The target is a protein from Enterococcus, annotated as an activator of Hsp90 ATPase homologue 1/2-like C-terminal domain-containing protein; the chain shown may be one domain of it. The binder is a nanobody, a single antibody domain that reaches its target mainly through three loops, CDR1, CDR2 and CDR3. Both chains are numbered sequentially from their first residue.

Target sequence: MTKIAVTVTHDFQLIPETIYQAWTQPEILKKWLFHDGELIQCDNHLEINGYFIFTDHRNGQDVQHIGHYLTLEKPNRLQFTWGVVDDLPASSLVTIDIQATPSGSQVTLIHQIDKQWETYVPQIKQSWAKMLQQIEDFIV

Starting nanobody: QVQLVESGGGLVQPRGSLRLSCAASGFTSSIKAMSWYRQAPGKEREMVSTINIGDGSTNYSDSVKGRFTISRDNAKNTVYLHMNSLKPEDTAVYYCNAYSDGGFPWGQGTQVTVSS

Backbone model:
């Protein structure tokens, strides 16, 4: 196996359904996804093997993020491929597990990446942690 | 805007070989990458191989490295999956997809069955 896993966990005061909607509904994605830039394209075909294209515009640059949904188990689990057009053929897998807690929910995000990207694990982990915090900050 | 048609699947004995084809039509000039995925019954669709159409660079899953080769014929807008040393575990529906400016579509799939 040439894949390694990056794991980030975040506790929310939001119920699992709300977190699931934040990851899947374009109107909610626009509030938090890539908040330090601008989400200028949000094509989202939410079905098994449906595709998405999310384009982050910042500093005069567009970065297209692309993938397909593999698992859609509302409200507890999402799994999708995750890639950047400029890095093709590199591709990765993201799994989001959402469990109810007494105070809301706990999200565990697992990003499986190619071992050749191992030196970027700290930055990848920090980016996901920031984005999970942005869900809590901006979708209320 | 891009349509994909796979072909070349069939029944083959272990250690046999097959070549799958994926022909693209429509706005093929915008295609930036093409991939083969496979899906066995009751399992998730998994990546097999991807080729960057621009620079020809490739990626393979560990389960197929050294046995499968992805290649392209840009003049025909076709990618191939050359499958050698086939195993019963390679039995699946094989799907092609393509990343283009207008989307990331799938083909209809072609069945590969490796008998035991």
């Amino acid at each position: 196996m040439t894949k390694i896993a990056v794991t980030v966990t975040h506790d929310f005061q939001l119920i699992p359904e709300t977190i699931y909607q934040a990851w899947t509904q374009p109107e909610i994605l626009k509030k938090w996804l890539f908040h330090d830039g601008e989400l200028i394209q949000c094509d989202n075909h939410l079905e098994i093997n449906g595709y998405f294209i999310f384009t982050d515009h910042r500093n005069g640059q567009d970065v297209q993020h692309i993938g397909h949904y593999l698992t859609l188990e509302k409200p507890n689990r999402l799994q999708f491929t995750w890639g950047v057009v400029d890095d093709l053929p590199a591709s990765s897998l993201v799994t989001i597990d959402i469990q109810a807690t007494p105070s809301g929910s706990q999200v565990t995000l697992i990003h499986q990446i190619d071992k050749q990207w191992e030196t970027y694990v700290p930055q990848i982990k920090q980016s996901w942690a920031k984005m999970l915090q942005q869900i809590e900050d901006f979708i209320v | 805007q891009v349509q994909l048609v796979e072909s070349g699947g069939g029944l083959v004995q272990p250690r046999g070989s097959l070549r799958l084809s994926c022909a693209a039509s429509g706005f093929t000039s915008s295609i930036k990458a093409m991939s083969w995925y496979r899906q066995a019954p009751g399992k998730e669709r998994e990546m097999v191989s991807t080729i960057n159409i621009g620079d020809g660079s490739t990626n393979y899953s560990d389960s197929v490295k050294g046995r499968f080769t992805i290649s392209r014929d840009n003049a025909k807008n076709t990618v191939y999956l050359h499958m050698n040393s086939l195993k019963p575990e390679d039995t699946a529906v094989y799907y092609c997809n393509a990343y283009s400016d207008g989307g990331f579509p799938w083909g209809q799939g072609t069945q590969v069955t490796v008998s035991s």

The site combines a strand surface with a neighbouring helix end and loop. The strands contribute Asn49, Tyr51, Ile53, Gln64, Ile66 and His68, a mixture of greasy and polar side chains. Beside them lie Val85, Asp86 and Asp87 in a helix, then Leu88 and Pro89 in a loop, with Met1 at the chain's start.

In the starting design, CDR3 covers the strands: Phe104 lies against Tyr51, Ile66, Gly67 and His68, while Tyr99 hydrogen-bonds to Gln64 and touches Ile66 and Val85. CDR2 faces the loop, where Asn52 and Asn59 hydrogen-bond to the backbone of Leu88 and Pro89 respectively, and Thr50 rests on Pro89. CDR1 supplies Ala33, against Leu88. Framework residues complete the edge: Arg45 and Trp106 at Asn49, Asp62 at Met1 and Thr2.

All structures here, and all effects on binding, come from computer prediction; none has been measured in a laboratory. Each variant is compared with the working design, the best so far, and replaces it only if predicted to bind better.

The first variant combines tryptophan in place of Asn59, methionine in place of Tyr99 and isoleucine in place of Phe104. The old residues span both halves of the site, from Pro89 to the Ile66 strand surface. Together, the substitutions are predicted to be severely damaging, and the model finds no dependable placement for the binder. One possible reason is tryptophan's bulk, far greater than asparagine's, beside Pro89.

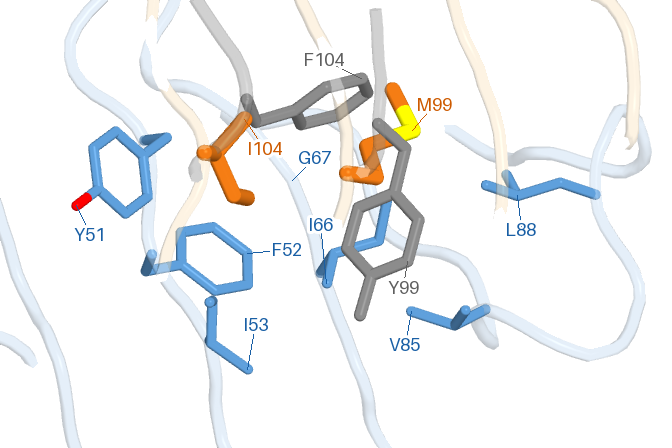
Isoleucine in place of Phe104 and methionine in place of Tyr99, with old side chains in gray, new ones in orange and target residues including Tyr51, Ile66 and Val85 in blue. The close-ups each come from a single predicted structure, whose polar contacts are dashed; the text goes by what most predictions agree on, which may be fewer bonds.

The next variant places arginine at Lys32, phenylalanine at Ser57 and aspartate at Tyr99. Lys32, in CDR1, only grazes Gln64 and Val85; Ser57, in CDR2, lies at the fringe of Leu88 and Pro89. Tyr99 has the fuller role described above. This variant is predicted to bind worse, again without a reliable pose. Aspartate's negative charge probably suits the greasy Ile66 and Val85 poorly, though the three effects cannot be separated.

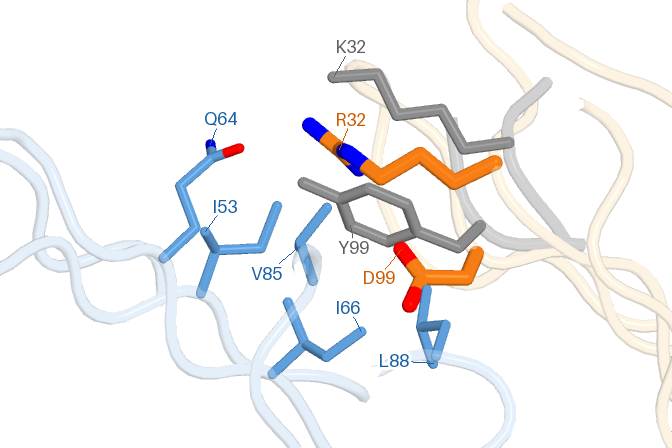
Aspartate in place of Tyr99 and arginine in place of Lys32, laid onto the earlier pose near Gln64, Ile66 and Val85.

Lysine in place of Ser57 now accompanies isoleucine in place of Phe104. The serine has only marginal contact with the loop, whereas the phenylalanine covers much of the strand surface. The pair is predicted to be advantageous and enters the working design. Lys57 settles against Pro89, and Ile104 touches Tyr51, Ile53 and Ile66; Tyr99 also shifts from Val85 to Leu88. Isoleucine's compact, greasy side chain plausibly suits this patch, but the gain belongs to the pair.

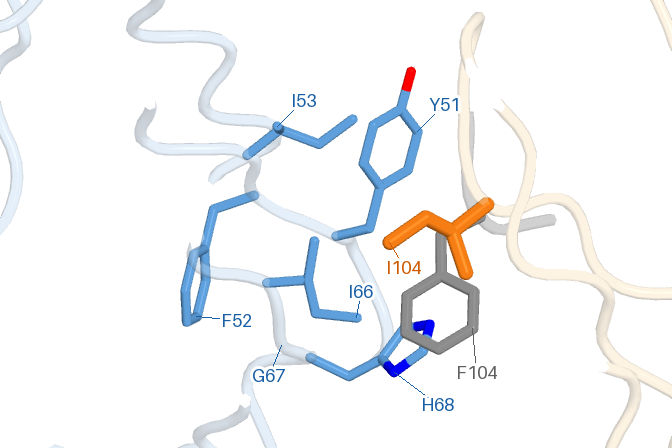
Isoleucine in place of Phe104, beside Tyr51, Ile53 and Ile66.

Arginine in place of Asn59 and tryptophan in place of Tyr99 come next. In the working design, Asn59 touches Met1 and Pro89 and hydrogen-bonds to the Pro89 backbone, while Tyr99 touches Ile66 and Leu88. Binding is predicted to diminish greatly, with no trustworthy arrangement of the two proteins. Both newcomers are larger than the residues they replace, so crowding is a reasonable suspicion.

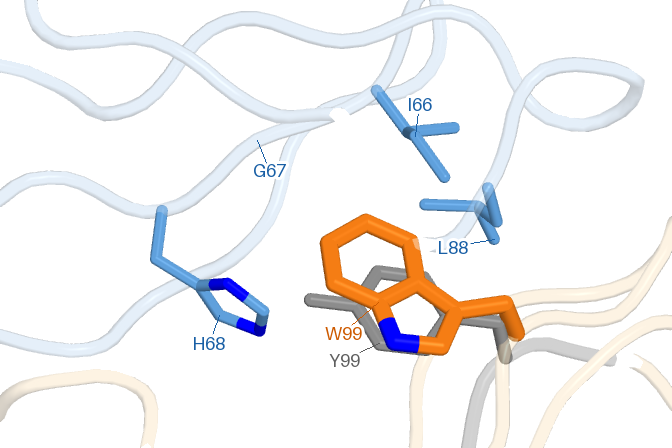
Tryptophan in place of Tyr99, near Ile66 and Leu88.

Three substitutions follow: glycine in place of Thr50, valine in place of Asn52 and leucine in place of Tyr99. They affect the contact with Pro89, the hydrogen bond to the Leu88 backbone, and the contacts with Ile66 and Leu88. The variant is predicted to be strongly damaging, and its pose is unreliable. Valine's side chain cannot hydrogen-bond as asparagine's does, which may contribute; the individual effect of Leu99 remains unknown.

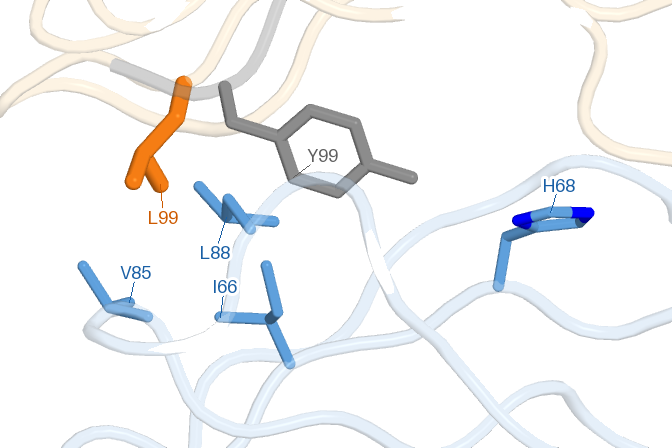
Leucine in place of Tyr99, with Ile66, Val85 and Leu88 nearby.

Valine in place of Tyr99 is tried alone, at the CDR3 position touching Ile66 and Leu88. It is predicted to boost binding, and Val99 joins the working design. The new side chain keeps both contacts, and the binder's Tyr37 gains one with His68, although Asn59 and Asp62 lose hydrogen bonds to the backbone of Pro89 and Thr2. A small, greasy side chain seems sufficient between two greasy neighbours, and here the credit is valine's alone.

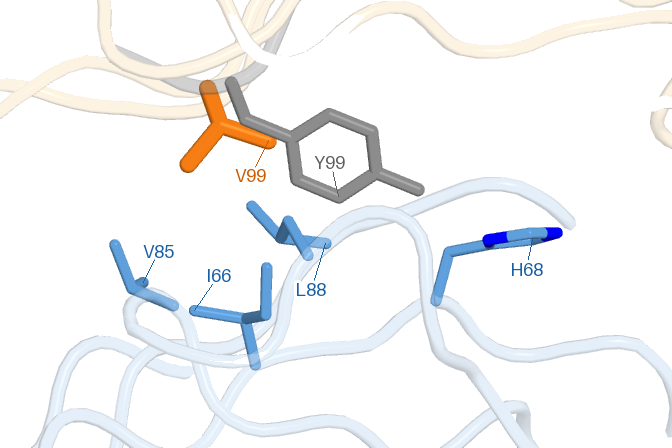
Valine in place of Tyr99, facing Ile66 and Leu88.

The following variant has proline in place of Ala33, serine in place of Thr58 and isoleucine in place of Ser100. Ala33 touches Leu88 from CDR1; Thr58 and Ser100 make only slight contact, with Pro89 and Ile53. The set is predicted to bind far worse, and no pose can be relied on. Proline's rigid ring may disturb CDR1, but any of the three could be responsible.

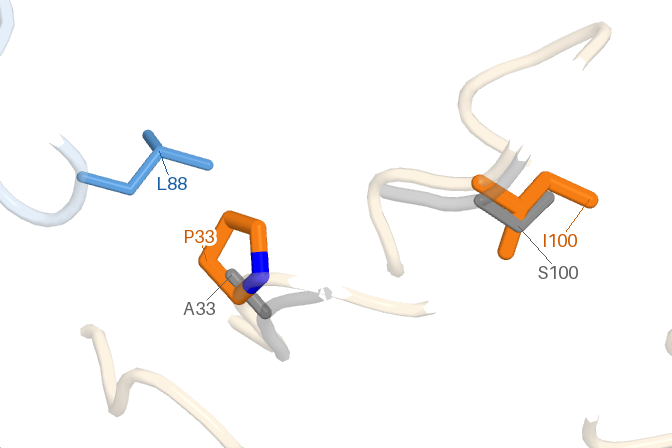
Proline in place of Ala33 and isoleucine in place of Ser100, laid onto the earlier pose, with Leu88 shown.

Arginine in place of Gly103 is a single substitution in CDR3, where the glycine comes just within reach of Tyr51 and Ile53. It is predicted to be highly damaging, and the model loses a consistent placement. Glycine has no side chain, so a long, charged one probably cannot be accommodated so close to the strands.

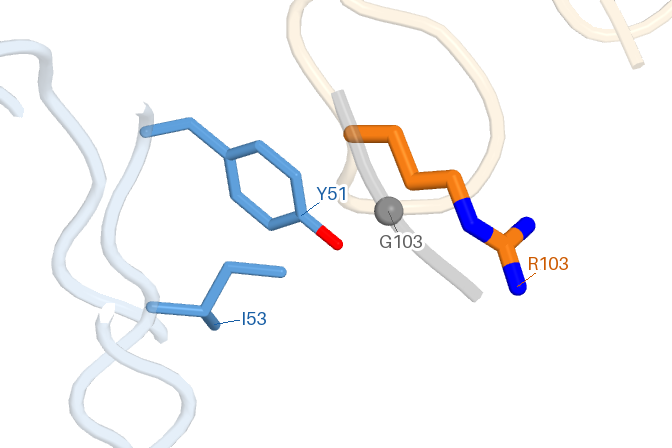
Arginine in place of Gly103, near Tyr51 and Ile53.

Next, arginine replaces Ala33, leucine replaces Asn59 and glycine replaces Ser100. The first two positions touch Leu88 and Pro89; the third lies at the margin of Ile53. Predicted binding drops sharply, and the pose becomes undependable. Arginine is much larger than alanine and carries a charge towards Leu88, a likely but unproven source of trouble.

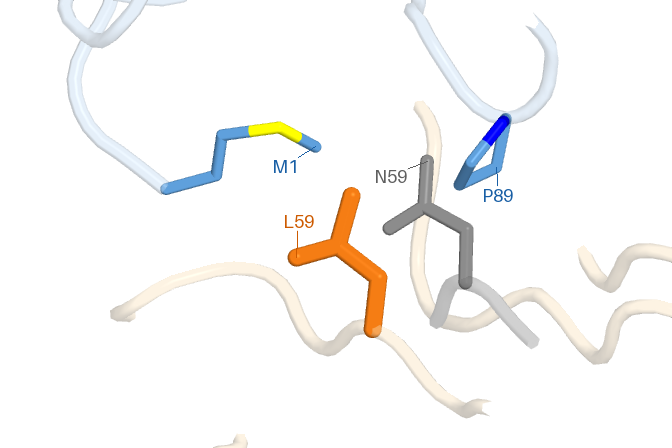
Leucine in place of Asn59, beside Met1 and Pro89.

Glycine in place of Asn52 is paired with asparagine in place of Asp101. Asn52 provides the hydrogen bond to the Leu88 backbone, and Asp101, in CDR3, scarcely reaches Gln41. The pair is predicted to be severely damaging. Neither new residue holds a lasting contact with the target, and a regained hydrogen bond from Asn59 to the Pro89 backbone does not compensate. Glycine, lacking a side chain, cannot replace asparagine's hydrogen bond, which may explain part of the loss.

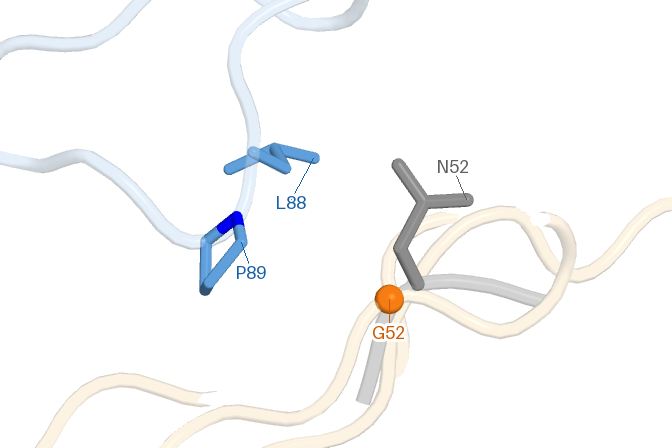
Glycine in place of Asn52, near Leu88 and Pro89.

Methionine in place of Thr50, phenylalanine in place of Lys57 and valine in place of Ile104 form another triple. Thr50 and Lys57 both touch Pro89; Ile104 reaches Tyr51, Ile53 and Ile66. The outcome is predicted to be far worse, without a credible pose. Valine is slightly smaller than isoleucine and may fill the greasy patch less well, though the two CDR2 changes may matter as much.

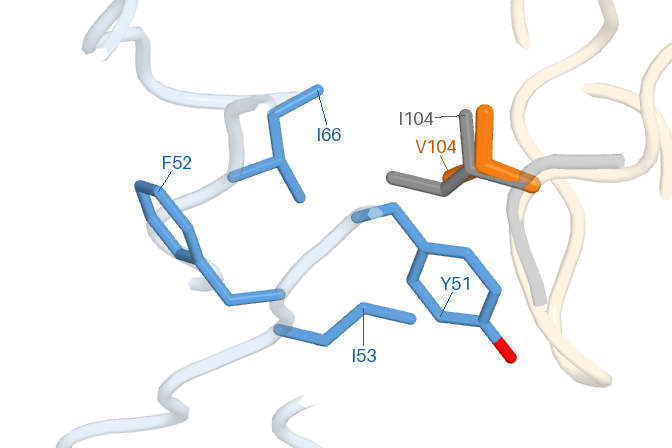
Valine in place of Ile104, laid onto the earlier pose beside Tyr51, Ile53 and Ile66.

Histidine in place of Asn52 tests that CDR2 position alone, where asparagine hydrogen-bonds to the Leu88 backbone. The substitution is predicted to diminish binding greatly. Histidine still touches Leu88, but the hydrogen bond is gone, as is Tyr37's contact with His68 of the target. The lost polar contact is a plausible cause, though it may not account for so large a drop.

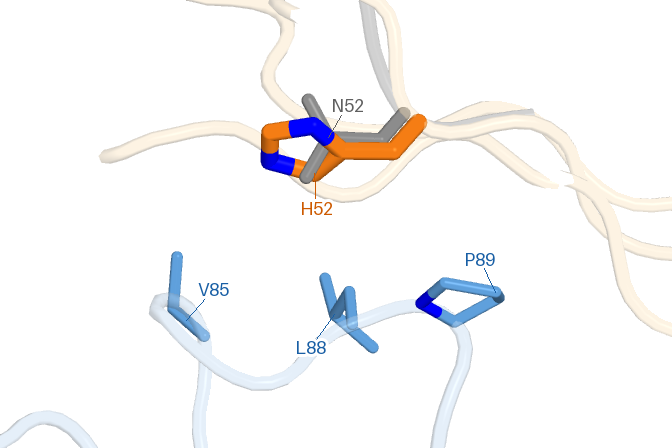
Histidine in place of Asn52, near Val85, Leu88 and Pro89.

Tryptophan in place of Asp101 is also tested singly. The aspartate has only a faint contact with Gln41, at the edge of the strand surface. Even so, the variant is predicted to bind much worse, and its pose cannot be trusted. Exchanging a small, charged side chain for a bulky aromatic one probably upsets the fit of CDR3.

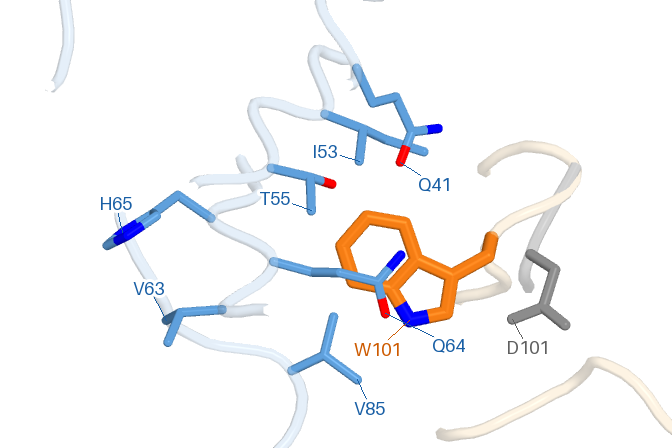
Tryptophan in place of Asp101, laid onto the earlier pose near Gln41, Ile53 and Gln64.

Glutamate in place of Thr58, lysine in place of Asn59 and valine in place of Gly103 are combined next. The CDR2 pair sits by Pro89, with Asn59 making the firmer contact; Gly103 skirts Tyr51 and Ile53. This combination is predicted to be very damaging, with no stable solution for the complex. Valine adds bulk where glycine has none, one likely problem among three changes.

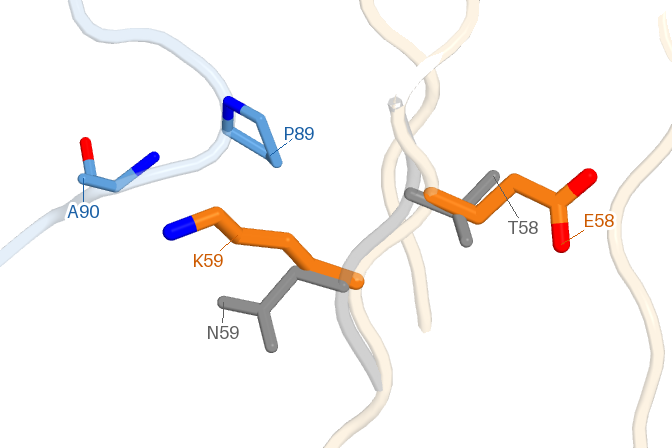
Lysine in place of Asn59 and glutamate in place of Thr58, laid onto the earlier pose by Pro89 and Ala90.

Another CDR2 triple puts lysine at Asn52, valine at Thr58 and glutamine at Asn59. The old residues supply the hydrogen bond to the Leu88 backbone, a marginal touch on Pro89 and a firmer contact with it. The variant is predicted to be advantageous, and all three substitutions are carried forward. Lys52 hydrogen-bonds to the backbone of Asp86 and touches Leu88, Gln59 retains Pro89, and Val58 stays marginal, while Ala33 loses its full contact with Leu88. Lysine's positive charge may also suit the acidic Asp86 and Asp87, but the gain cannot be divided among the three.

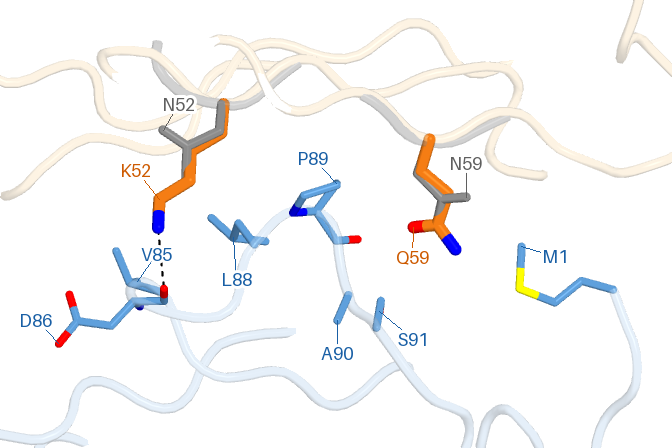
Lysine in place of Asn52 and glutamine in place of Asn59, near Asp86, Leu88 and Pro89.

Isoleucine in place of Lys57 is joined by glycine in place of Ser100. Both old residues now have only slight contacts, with Pro89 and Ile53 respectively. The pair is nevertheless predicted to be severely damaging. Ile57 finds no lasting partner, Gly100 remains at the margin of Ile53, and Lys52 loses Leu88. Isoleucine lacks lysine's charge, which may matter, but these small contact changes do not fully explain the result.

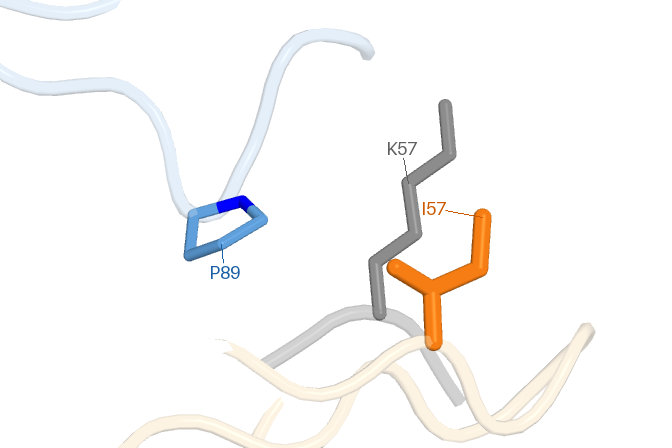
Isoleucine in place of Lys57, near Pro89.

Proline in place of Ile104 is a single change at the centre of the CDR3 contact with Tyr51, Ile53 and Ile66. It is predicted to be greatly damaging, and the binder has no dependable position. Proline's rigid ring probably cannot reproduce the fit of isoleucine's flexible side chain.

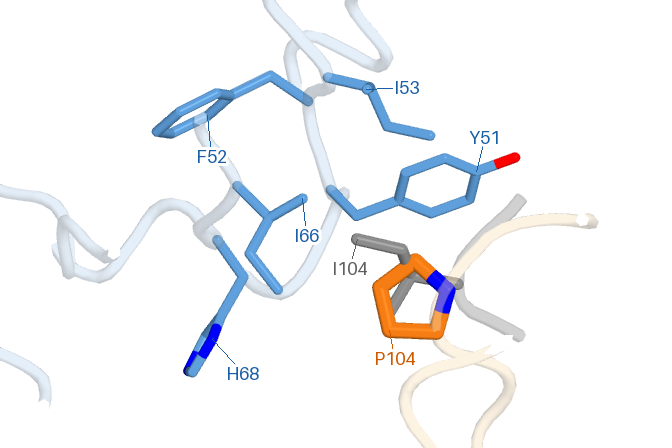
Proline in place of Ile104, beside Tyr51, Ile53 and Ile66.

Tryptophan in place of Ala33, threonine in place of Gly103 and threonine in place of Ile104 make up another triple. Ala33 and Gly103 have slight contacts, with Leu88 and with Tyr51 and Ile53, whereas Ile104 is firmly placed on the greasy patch. The variant is predicted to bind far worse, and its pose is unreliable. Threonine brings a polar hydroxyl to that patch, a plausible weakness, although the other two changes may also contribute.

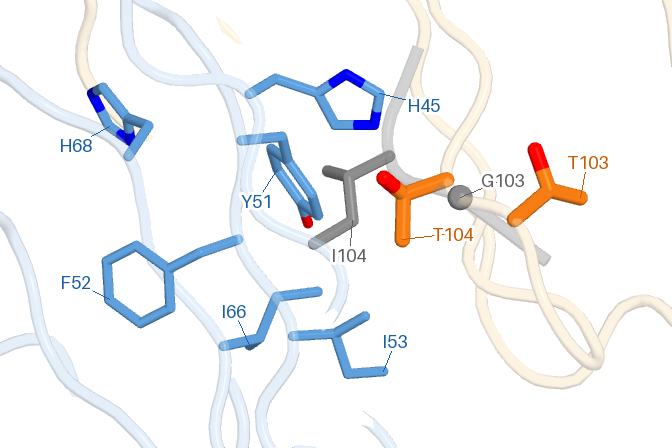
Threonine in place of Ile104 and of Gly103, near Tyr51, Ile53 and Ile66.

The best design overall is therefore the one carrying Lys52, Lys57, Val58, Gln59, Val99 and Ile104. It is predicted to bind far better than the starting nanobody, with a confidently modelled interface.

Final nanobody: QVQLVESGGGLVQPRGSLRLSCAASGFTSSIKAMSWYRQAPGKEREMVSTIKIGDGKVQYSDSVKGRFTISRDNAKNTVYLHMNSLKPEDTAVYYCNAVSDGGIPWGQGTQVTVSS

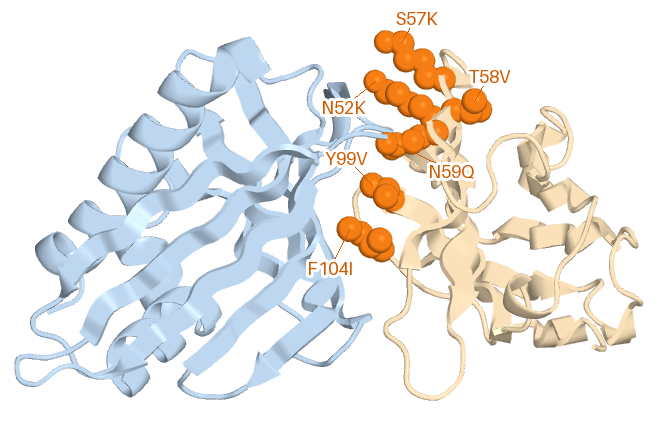
The whole final complex, with the target in pale blue, the binder in pale orange and the side chains that differ from the start as orange spheres.

What this target wants, as far as the predictions show, is a compact, greasy CDR3 on the strands and a polar, well-reaching CDR2 on the loop. At position 104, they favor isoleucine against Tyr51, Ile53 and Ile66; proline alone is damaging, and valine and threonine appear only in losing combinations. At 99, valine is the clearest gain, touching Ile66 and Leu88. Leucine, methionine, tryptophan and aspartate all fail there in company, so their own effects remain open.

At position 52, the predictions favor a side chain that can hydrogen-bond to the target's backbone: asparagine at Leu88 or, in the best design, lysine at Asp86. Histidine alone loses that bond and fares badly. Glutamine at 59 and threonine at 50 keep contact with Pro89, while the larger or charged residues tried at 59 appear only in losing sets. Lysine at 57 belongs to the best design, although its separate value is unproven.

Light contact does not mean freedom to change. Arginine at Gly103 and tryptophan at Asp101 are each damaging alone, so the predictions favor keeping glycine and aspartate there. Keeping the small Ala33 is also prudent, since proline, arginine and tryptophan all occur in failed combinations. Arg45 at Asn49, Asp62 at Met1 and Trp106 at Asn49 and His68 hold the framework edge throughout; no substitution tests them, so keeping them is a cautious choice rather than a demonstrated need.